The target is a bacterial SRPBCC family protein, possibly one domain of it: MAKLTVSRTLDAQTDALWKLVRDFGDVRWIPGAEHAKLEGSGPGMVRILGGPDGSVRECLESIDEANQSIVYTITEGLPFPVTGYRATMRVSDAGGKGHLDWSCTFEPAGVPEEEAAKGIETMYGIMLGWIEDCLKG

The starting binder was a nanobody, numbered sequentially along its chain: QVQLVESGGGLVQAGGTLKLSCAASGSIGTILTMAWYRQAPGKQRELVASIDIDGDTNYADSVKGRFTISKDNAENTLYLRMNSLKPEDTAVYYCKATIMYYLTIKEYWGQGTQVTVSS

Computed backbone of the complex, before any changes:
Amino acid sequence: MAKLTVSRTLDAQTDALWKLVRDFGDVRWIPGAEHAKLEGSGPGMVRILGGPDGSVRECLESIDEANQSIVYTITEGLPFPVTGYRATMRVSDAGGKGHLDWSCTFEPAGVPEEEAAKGIETMYGIMLGWIEDCLKG
Amino acid sequence: QVQLVESGGGLVQAGGTLKLSCAASGSIGTILTMAWYRQAPGKQRELVASIDIDGDTNYADSVKGRFTISKDNAENTLYLRMNSLKPEDTAVYYCKATIMYYLTIKEYWGQGTQVTVSS
Repeated sequence: MAKLTVSRTLDAQTDALWKLVRDFGDVRWIPGAEHAKLEGSGPGMVRILGGPDGSVRECLESIDEANQSIVYTITEGLPFPVTGYRATMRVSDAGGKGHLDWSCTFEPAGVPEEEAAKGIETMYGIMLGWIEDCLKG
Repeated sequence: QVQLVESGGGLVQAGGTLKLSCAASGSIGTILTMAWYRQAPGKQRELVASIDIDGDTNYADSVKGRFTISKDNAENTLYLRMNSLKPEDTAVYYCKATIMYYLTIKEYWGQGTQVTVSS
């Protein structure tokens, strides 16, 4: 079982970052997601993303208020060459600014671990940029 | 829905200049690449020029030095300035965008705009 983490201190307030992250249905930070569909609320809810055709389904597994983290999975449309993908977003305060640790566990499928990890790391880096842009505006 | 709408085509004399525009609208994710393609009658569609998210450009050899691709990120608009036009440049010009959404990449094409260069 492989694990990776991408971390960034964002130009954003910690409370605003946690509010955005913990609200799984708030997809304002995702470019082109105005047609996202939501099923349910709180743990067990699903958000349907992946552009206008809704090709990606993500399920919220848990919210940990004390540690300011969420866990989610991708139940449909997983774009990485992996199985068992399970992600955690953890928010903390770093010098008065929001810090996000975005991690996942996975098993590589059909490619070397390094190749699978690089794809996920690249995507997390881009998405961290989206979150920061949303919170600055 | 994403729409790419080309404009600026028309009839021009050899040696003339045209400027094509392509406006992207709708549910726009992150644009990774925009490009101009052209298709002359009886020929395959060919790449003319592309510009990526970093602003790096690429040109077909047949248009280098004559054509300039550019974009306006704030307006999601792609441009092609075509100088020193030749009859061989006569074609339908198509705009293409490669757009990243949440964990997926989609390609979109415009309807095309006709460019006709008379001798």

The site combined a target helix carrying Met123, Ile126, Met127 and Trp130 with strand residues Leu49, Val56 and Glu58 and loops around Gly32, Gly50 and Pro79. The binder engaged it mainly through its CDR3 loop, with two hydrogen bonds from CDR1. All structures and effects on binding here were predicted by computer, not measured.

## Trial 1: Leu103 and Lys106

Glycine went in place of CDR3's Leu103, which packed against the target's Val56, Pro79, Met123 and Met127, and isoleucine in place of Lys106, which paired with target Asp53. The variant ranked worse and had no reliable pose. Losing either the hydrophobic anchor or the salt bridge could explain this.

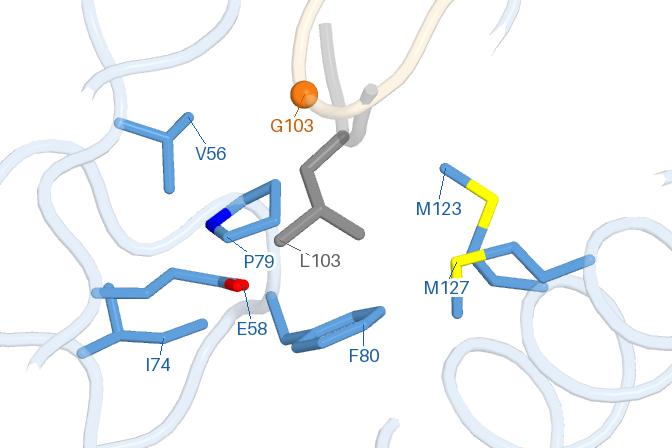
Glycine in place of binder Leu103, near target Val56, Pro79 and Met127, with old side chains gray, new ones orange and target residues blue. In every panel, a dashed line is a polar contact in that particular model; only those that persist from model to model count as bonds in the text.

## Trial 2: Tyr101 and Tyr102

The starting binder received arginine in place of Tyr101 and alanine in place of Tyr102. The first tyrosine had lain against the target's Gly32, Gly51 and Pro52; the second touched Ile30, Leu49, Val56 and Met127 and hydrogen-bonded to Glu58. The pair came out ahead in the prediction and was kept.

The pose shifted. Arg101 formed a salt bridge with target Glu34, while Ala102 sat against target Gly32 and made a backbone-to-backbone hydrogen bond with Pro31. The binder's Leu103 traded Pro79 for Leu49, its Met100 reached Met127, and its Lys106 lost its salt bridge. Charge pairing and a closer backbone approach may both have helped.

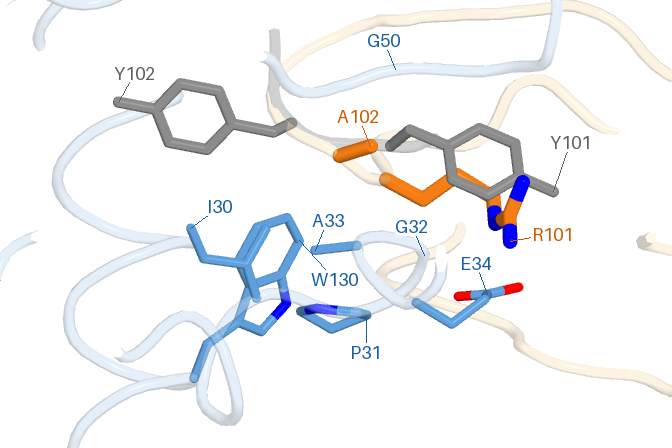
Arginine and alanine in place of binder Tyr101 and Tyr102, near target Pro31, Gly32 and Glu34.

## Trial 3: Met100 and Ala102

Glutamine went in place of Met100, which contacted all four target helix residues, and isoleucine in place of Ala102, beside target Pro31 and Gly32. The modelled interaction got far weaker, and the pose was uncertain. A polar amide may suit the greasy helix poorly, and isoleucine may crowd the loop.

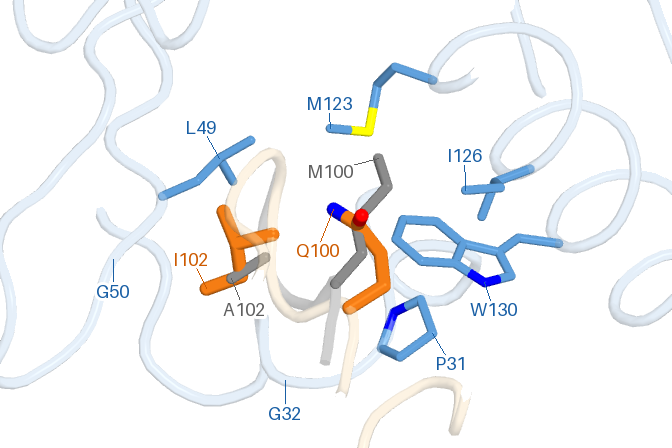
Glutamine and isoleucine in place of binder Met100 and Ala102, near target Gly32, Met123 and Trp130.

## Trial 4: Leu32 and Arg101

This trial put proline in place of CDR1's Leu32, which grazed target Ile126, and lysine in place of Arg101, the partner of target Glu34. It scored below the best design so far, without a dependable pose. Proline might distort CDR1, or the shorter lysine might pair less well.

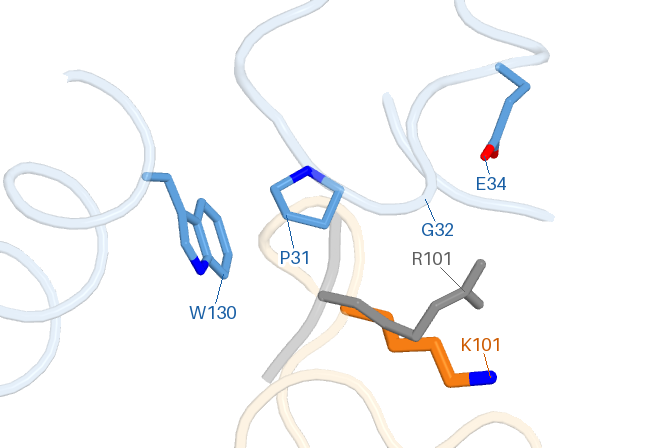
Lysine in place of binder Arg101, near target Gly32 and Glu34.

## Trial 5: Ser27 and Ile28

In CDR1, histidine went in place of Ser27, which brushed target Gly32 and Glu34, and leucine in place of Ile28, which brushed target Pro31. The mutations were expected to reduce affinity. No convincing pose emerged, and such faint original contacts offer little explanation.

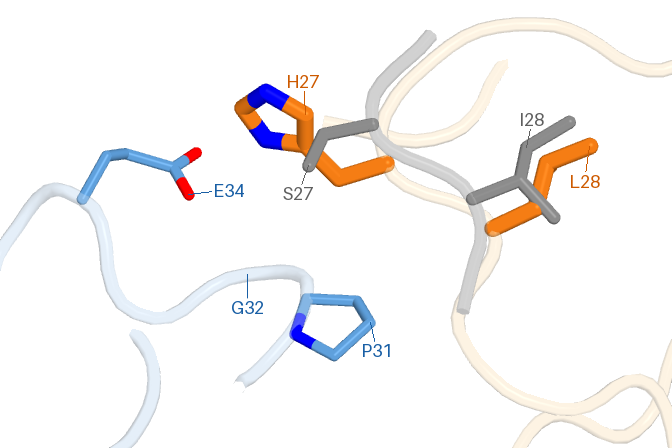
Histidine and leucine in place of binder Ser27 and Ile28, laid onto the earlier pose near target Pro31, Gly32 and Glu34.

## Trial 6: Gly29 and Leu103

The binder took tyrosine in place of Gly29, which lightly touched target Pro31 and Trp130, and glycine in place of Leu103, now against target Ile30, Leu49 and Met127. It ranked far worse, with its placement unresolved. Both trials that stripped Leu103 lost ground, suggesting its packing mattered, though neither isolated it.

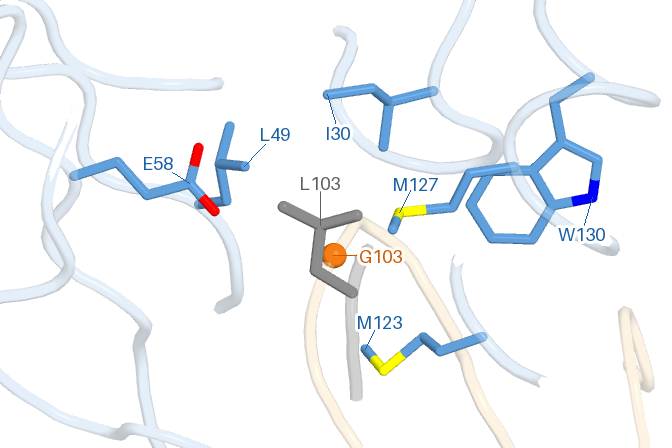
Glycine in place of binder Leu103, near target Ile30, Leu49 and Met127.

## Trial 7: Gly29 and Ala102

Arginine went in place of Gly29, near target Pro31 and Trp130, and aspartate in place of Ala102, against target Gly32. The variant came out behind in the prediction and lacked a trustworthy pose. Both mutations added bulk and charge where there may have been little room.

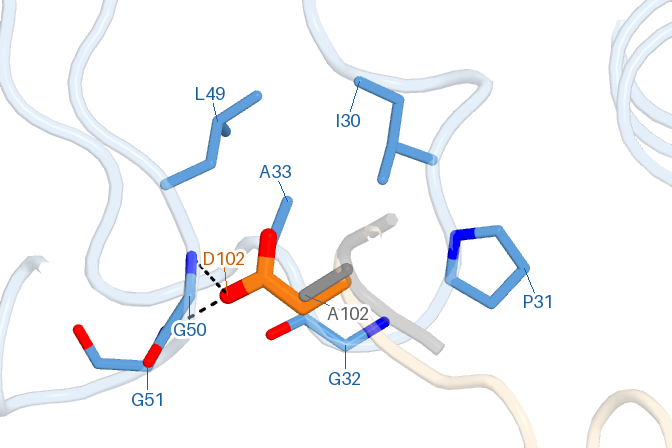
Aspartate in place of binder Ala102, near target Pro31, Gly32 and Gly50.

## Trial 8: Ser27

The only mutation was lysine in place of Ser27, at the fringe of target Gly32 and Glu34. Predicted affinity was about unchanged, and the lysine was not kept. It did form a salt bridge with Glu34, but a second partner alongside the binder's Arg101 perhaps added little.

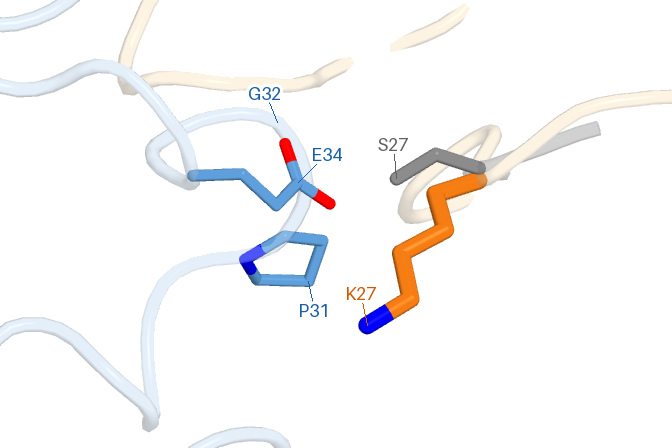
Lysine in place of binder Ser27, near target Gly32 and Glu34.

## Trial 9: Leu32 and Thr104

Histidine went in place of Leu32 and serine in place of Thr104, which only skimmed target Ile126 and Val56, respectively. The result scored far below the best design so far and could not be placed with confidence. The contacts do not explain so large a drop; the original residues may have supported the binder's loop shapes.

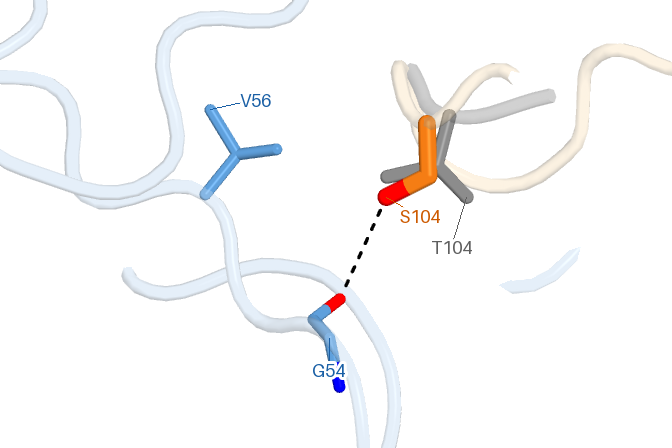
Serine in place of binder Thr104, near target Gly54 and Val56.

## Trial 10: Gly29 and Ala102

This variant carried valine in place of Gly29, near target Pro31 and Trp130, and serine in place of Ala102, against target Gly32. The modelled interaction got weaker. Val29 packed against Pro31, Ser102 added a hydrogen bond to target Gly50's backbone, and binder Ile105 reached target Pro79. However, binder Thr30 lost its hydrogen bond to Trp130, which may have outweighed those gains.

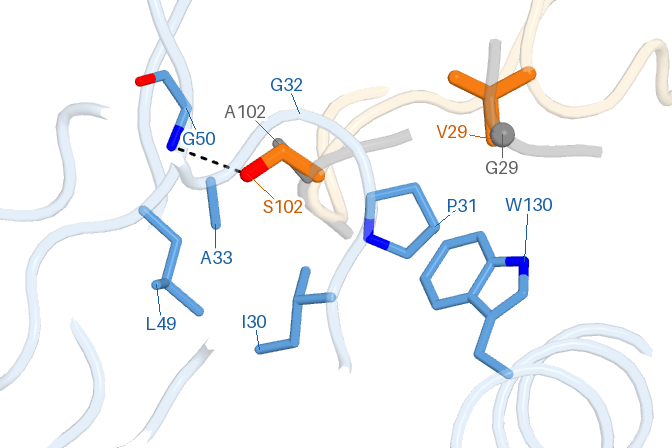
Valine and serine in place of binder Gly29 and Ala102, near target Pro31, Gly50 and Trp130.

## Trial 11: Ser27 and Thr30

Phenylalanine went in place of the lightly engaged Ser27, and isoleucine in place of Thr30, which touched target Ile126 and hydrogen-bonded to Trp130. A large loss of affinity was predicted, with no settled pose. Isoleucine lacks threonine's hydroxyl, again pointing to that hydrogen bond, although the bulky phenylalanine could also be responsible.

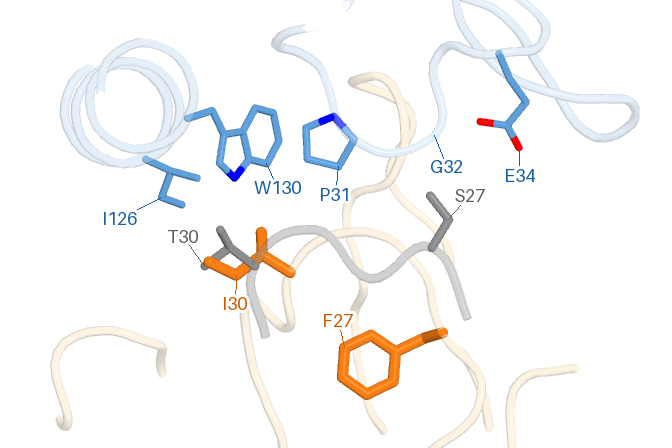
Phenylalanine and isoleucine in place of binder Ser27 and Thr30, near target Glu34, Ile126 and Trp130.

## Trial 12: Ala102

Leucine alone went in place of Ala102, which met target Pro31 and Gly32. The design ranked worse. Leu102 retained the backbone hydrogen bond and additionally touched target Ala33, Leu49 and Gly50. More contact evidently did not mean a better fit, perhaps because this spot favored a very small side chain.

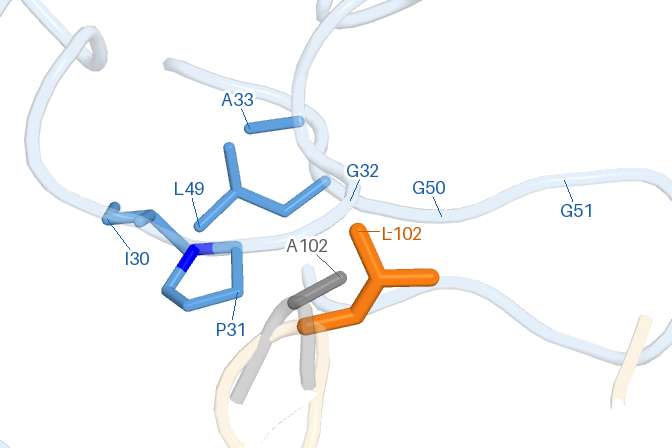
Leucine in place of binder Ala102, near target Gly32, Ala33, Leu49 and Gly50.

## Trial 13: Ile53

In CDR2, arginine went in place of Ile53, which had no consistent contact with the target. The mutation was expected to enhance affinity and was carried forward. Arg53 only just reached target Ile126, too little to explain the gain clearly.

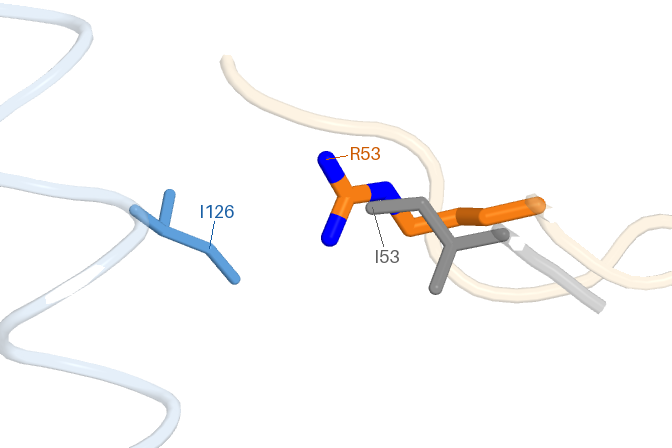
Arginine in place of binder Ile53, near target Ile126.

## Trial 14: Met100 and Lys106

Phenylalanine went in place of Met100, on the target helix, and arginine in place of Lys106, which grazed target Asp53 and Gly54. This scored above the best design so far, and both mutations stayed. Phe100 touched the same four helix residues, Arg106 hydrogen-bonded to Gly54's backbone, and binder Leu32 gained contact with target Met123. A rigid ring may fill the hydrophobic patch better, but the credit cannot be divided.

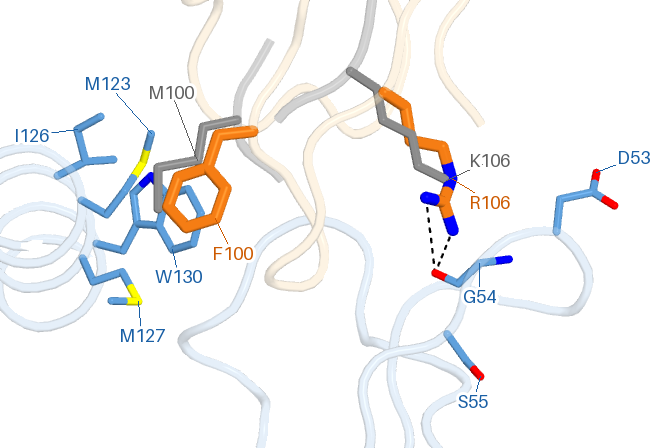
Phenylalanine and arginine in place of binder Met100 and Lys106, near target Gly54, Met123 and Trp130.

## Trial 15: Ser27 and Glu107

Threonine went in place of Ser27, by then hydrogen-bonded to target Gly32's backbone, and aspartate in place of CDR3's Glu107, which had no lasting target contact. The modelled interaction got stronger, and both were kept. Thr27 packed against target Pro31, plausibly through its extra methyl group. Asp107 stayed off the interface, though an indirect effect remains possible.

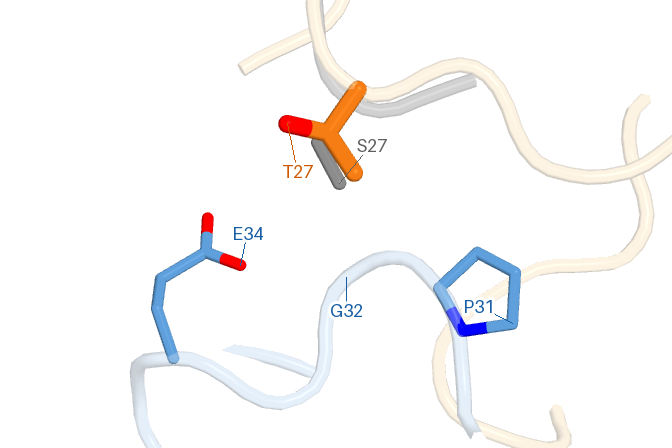
Threonine in place of binder Ser27, near target Pro31, Gly32 and Glu34.

## What the target wants

The design from trial 15 was the best overall, ranking far above the start with a confidently predicted interface: QVQLVESGGGLVQAGGTLKLSCAASGTIGTILTMAWYRQAPGKQRELVASIDRDGDTNYADSVKGRFTISKDNAENTLYLRMNSLKPEDTAVYYCKATIFRALTIRDYWGQGTQVTVSS

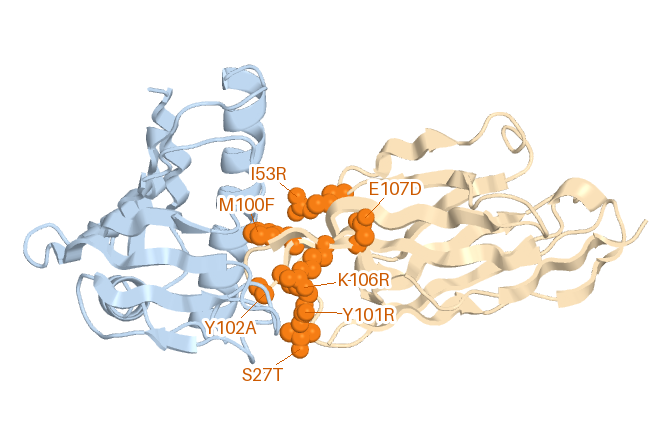
The final complex, with the target pale blue, the binder pale orange and side chains that differ from the start as orange spheres.

The predictions favor a hydrophobic center in the binder's CDR3: phenylalanine at 100 against the target's Met123, Ile126, Met127 and Trp130, and leucine at 103 against its Ile30 and Leu49. Between them, a small alanine at 102 appears to let the backbone bond to target Pro31 and Gly50, with binder Thr104 also resting on Gly50. Arginines at 101 and 106 flank this center, pairing in the final model with target Glu34 and Asp53.

Outside CDR3, they favor binder Thr30 hydrogen-bonded to target Trp130, Thr27 against target Pro31, and Arg53 against target Ile126.

They argue against enlarging binder Ala102 and, less firmly because the mutations came in pairs, against stripping Leu103, making position 100 polar, removing Thr30's hydroxyl, or replacing Gly29 or Leu32.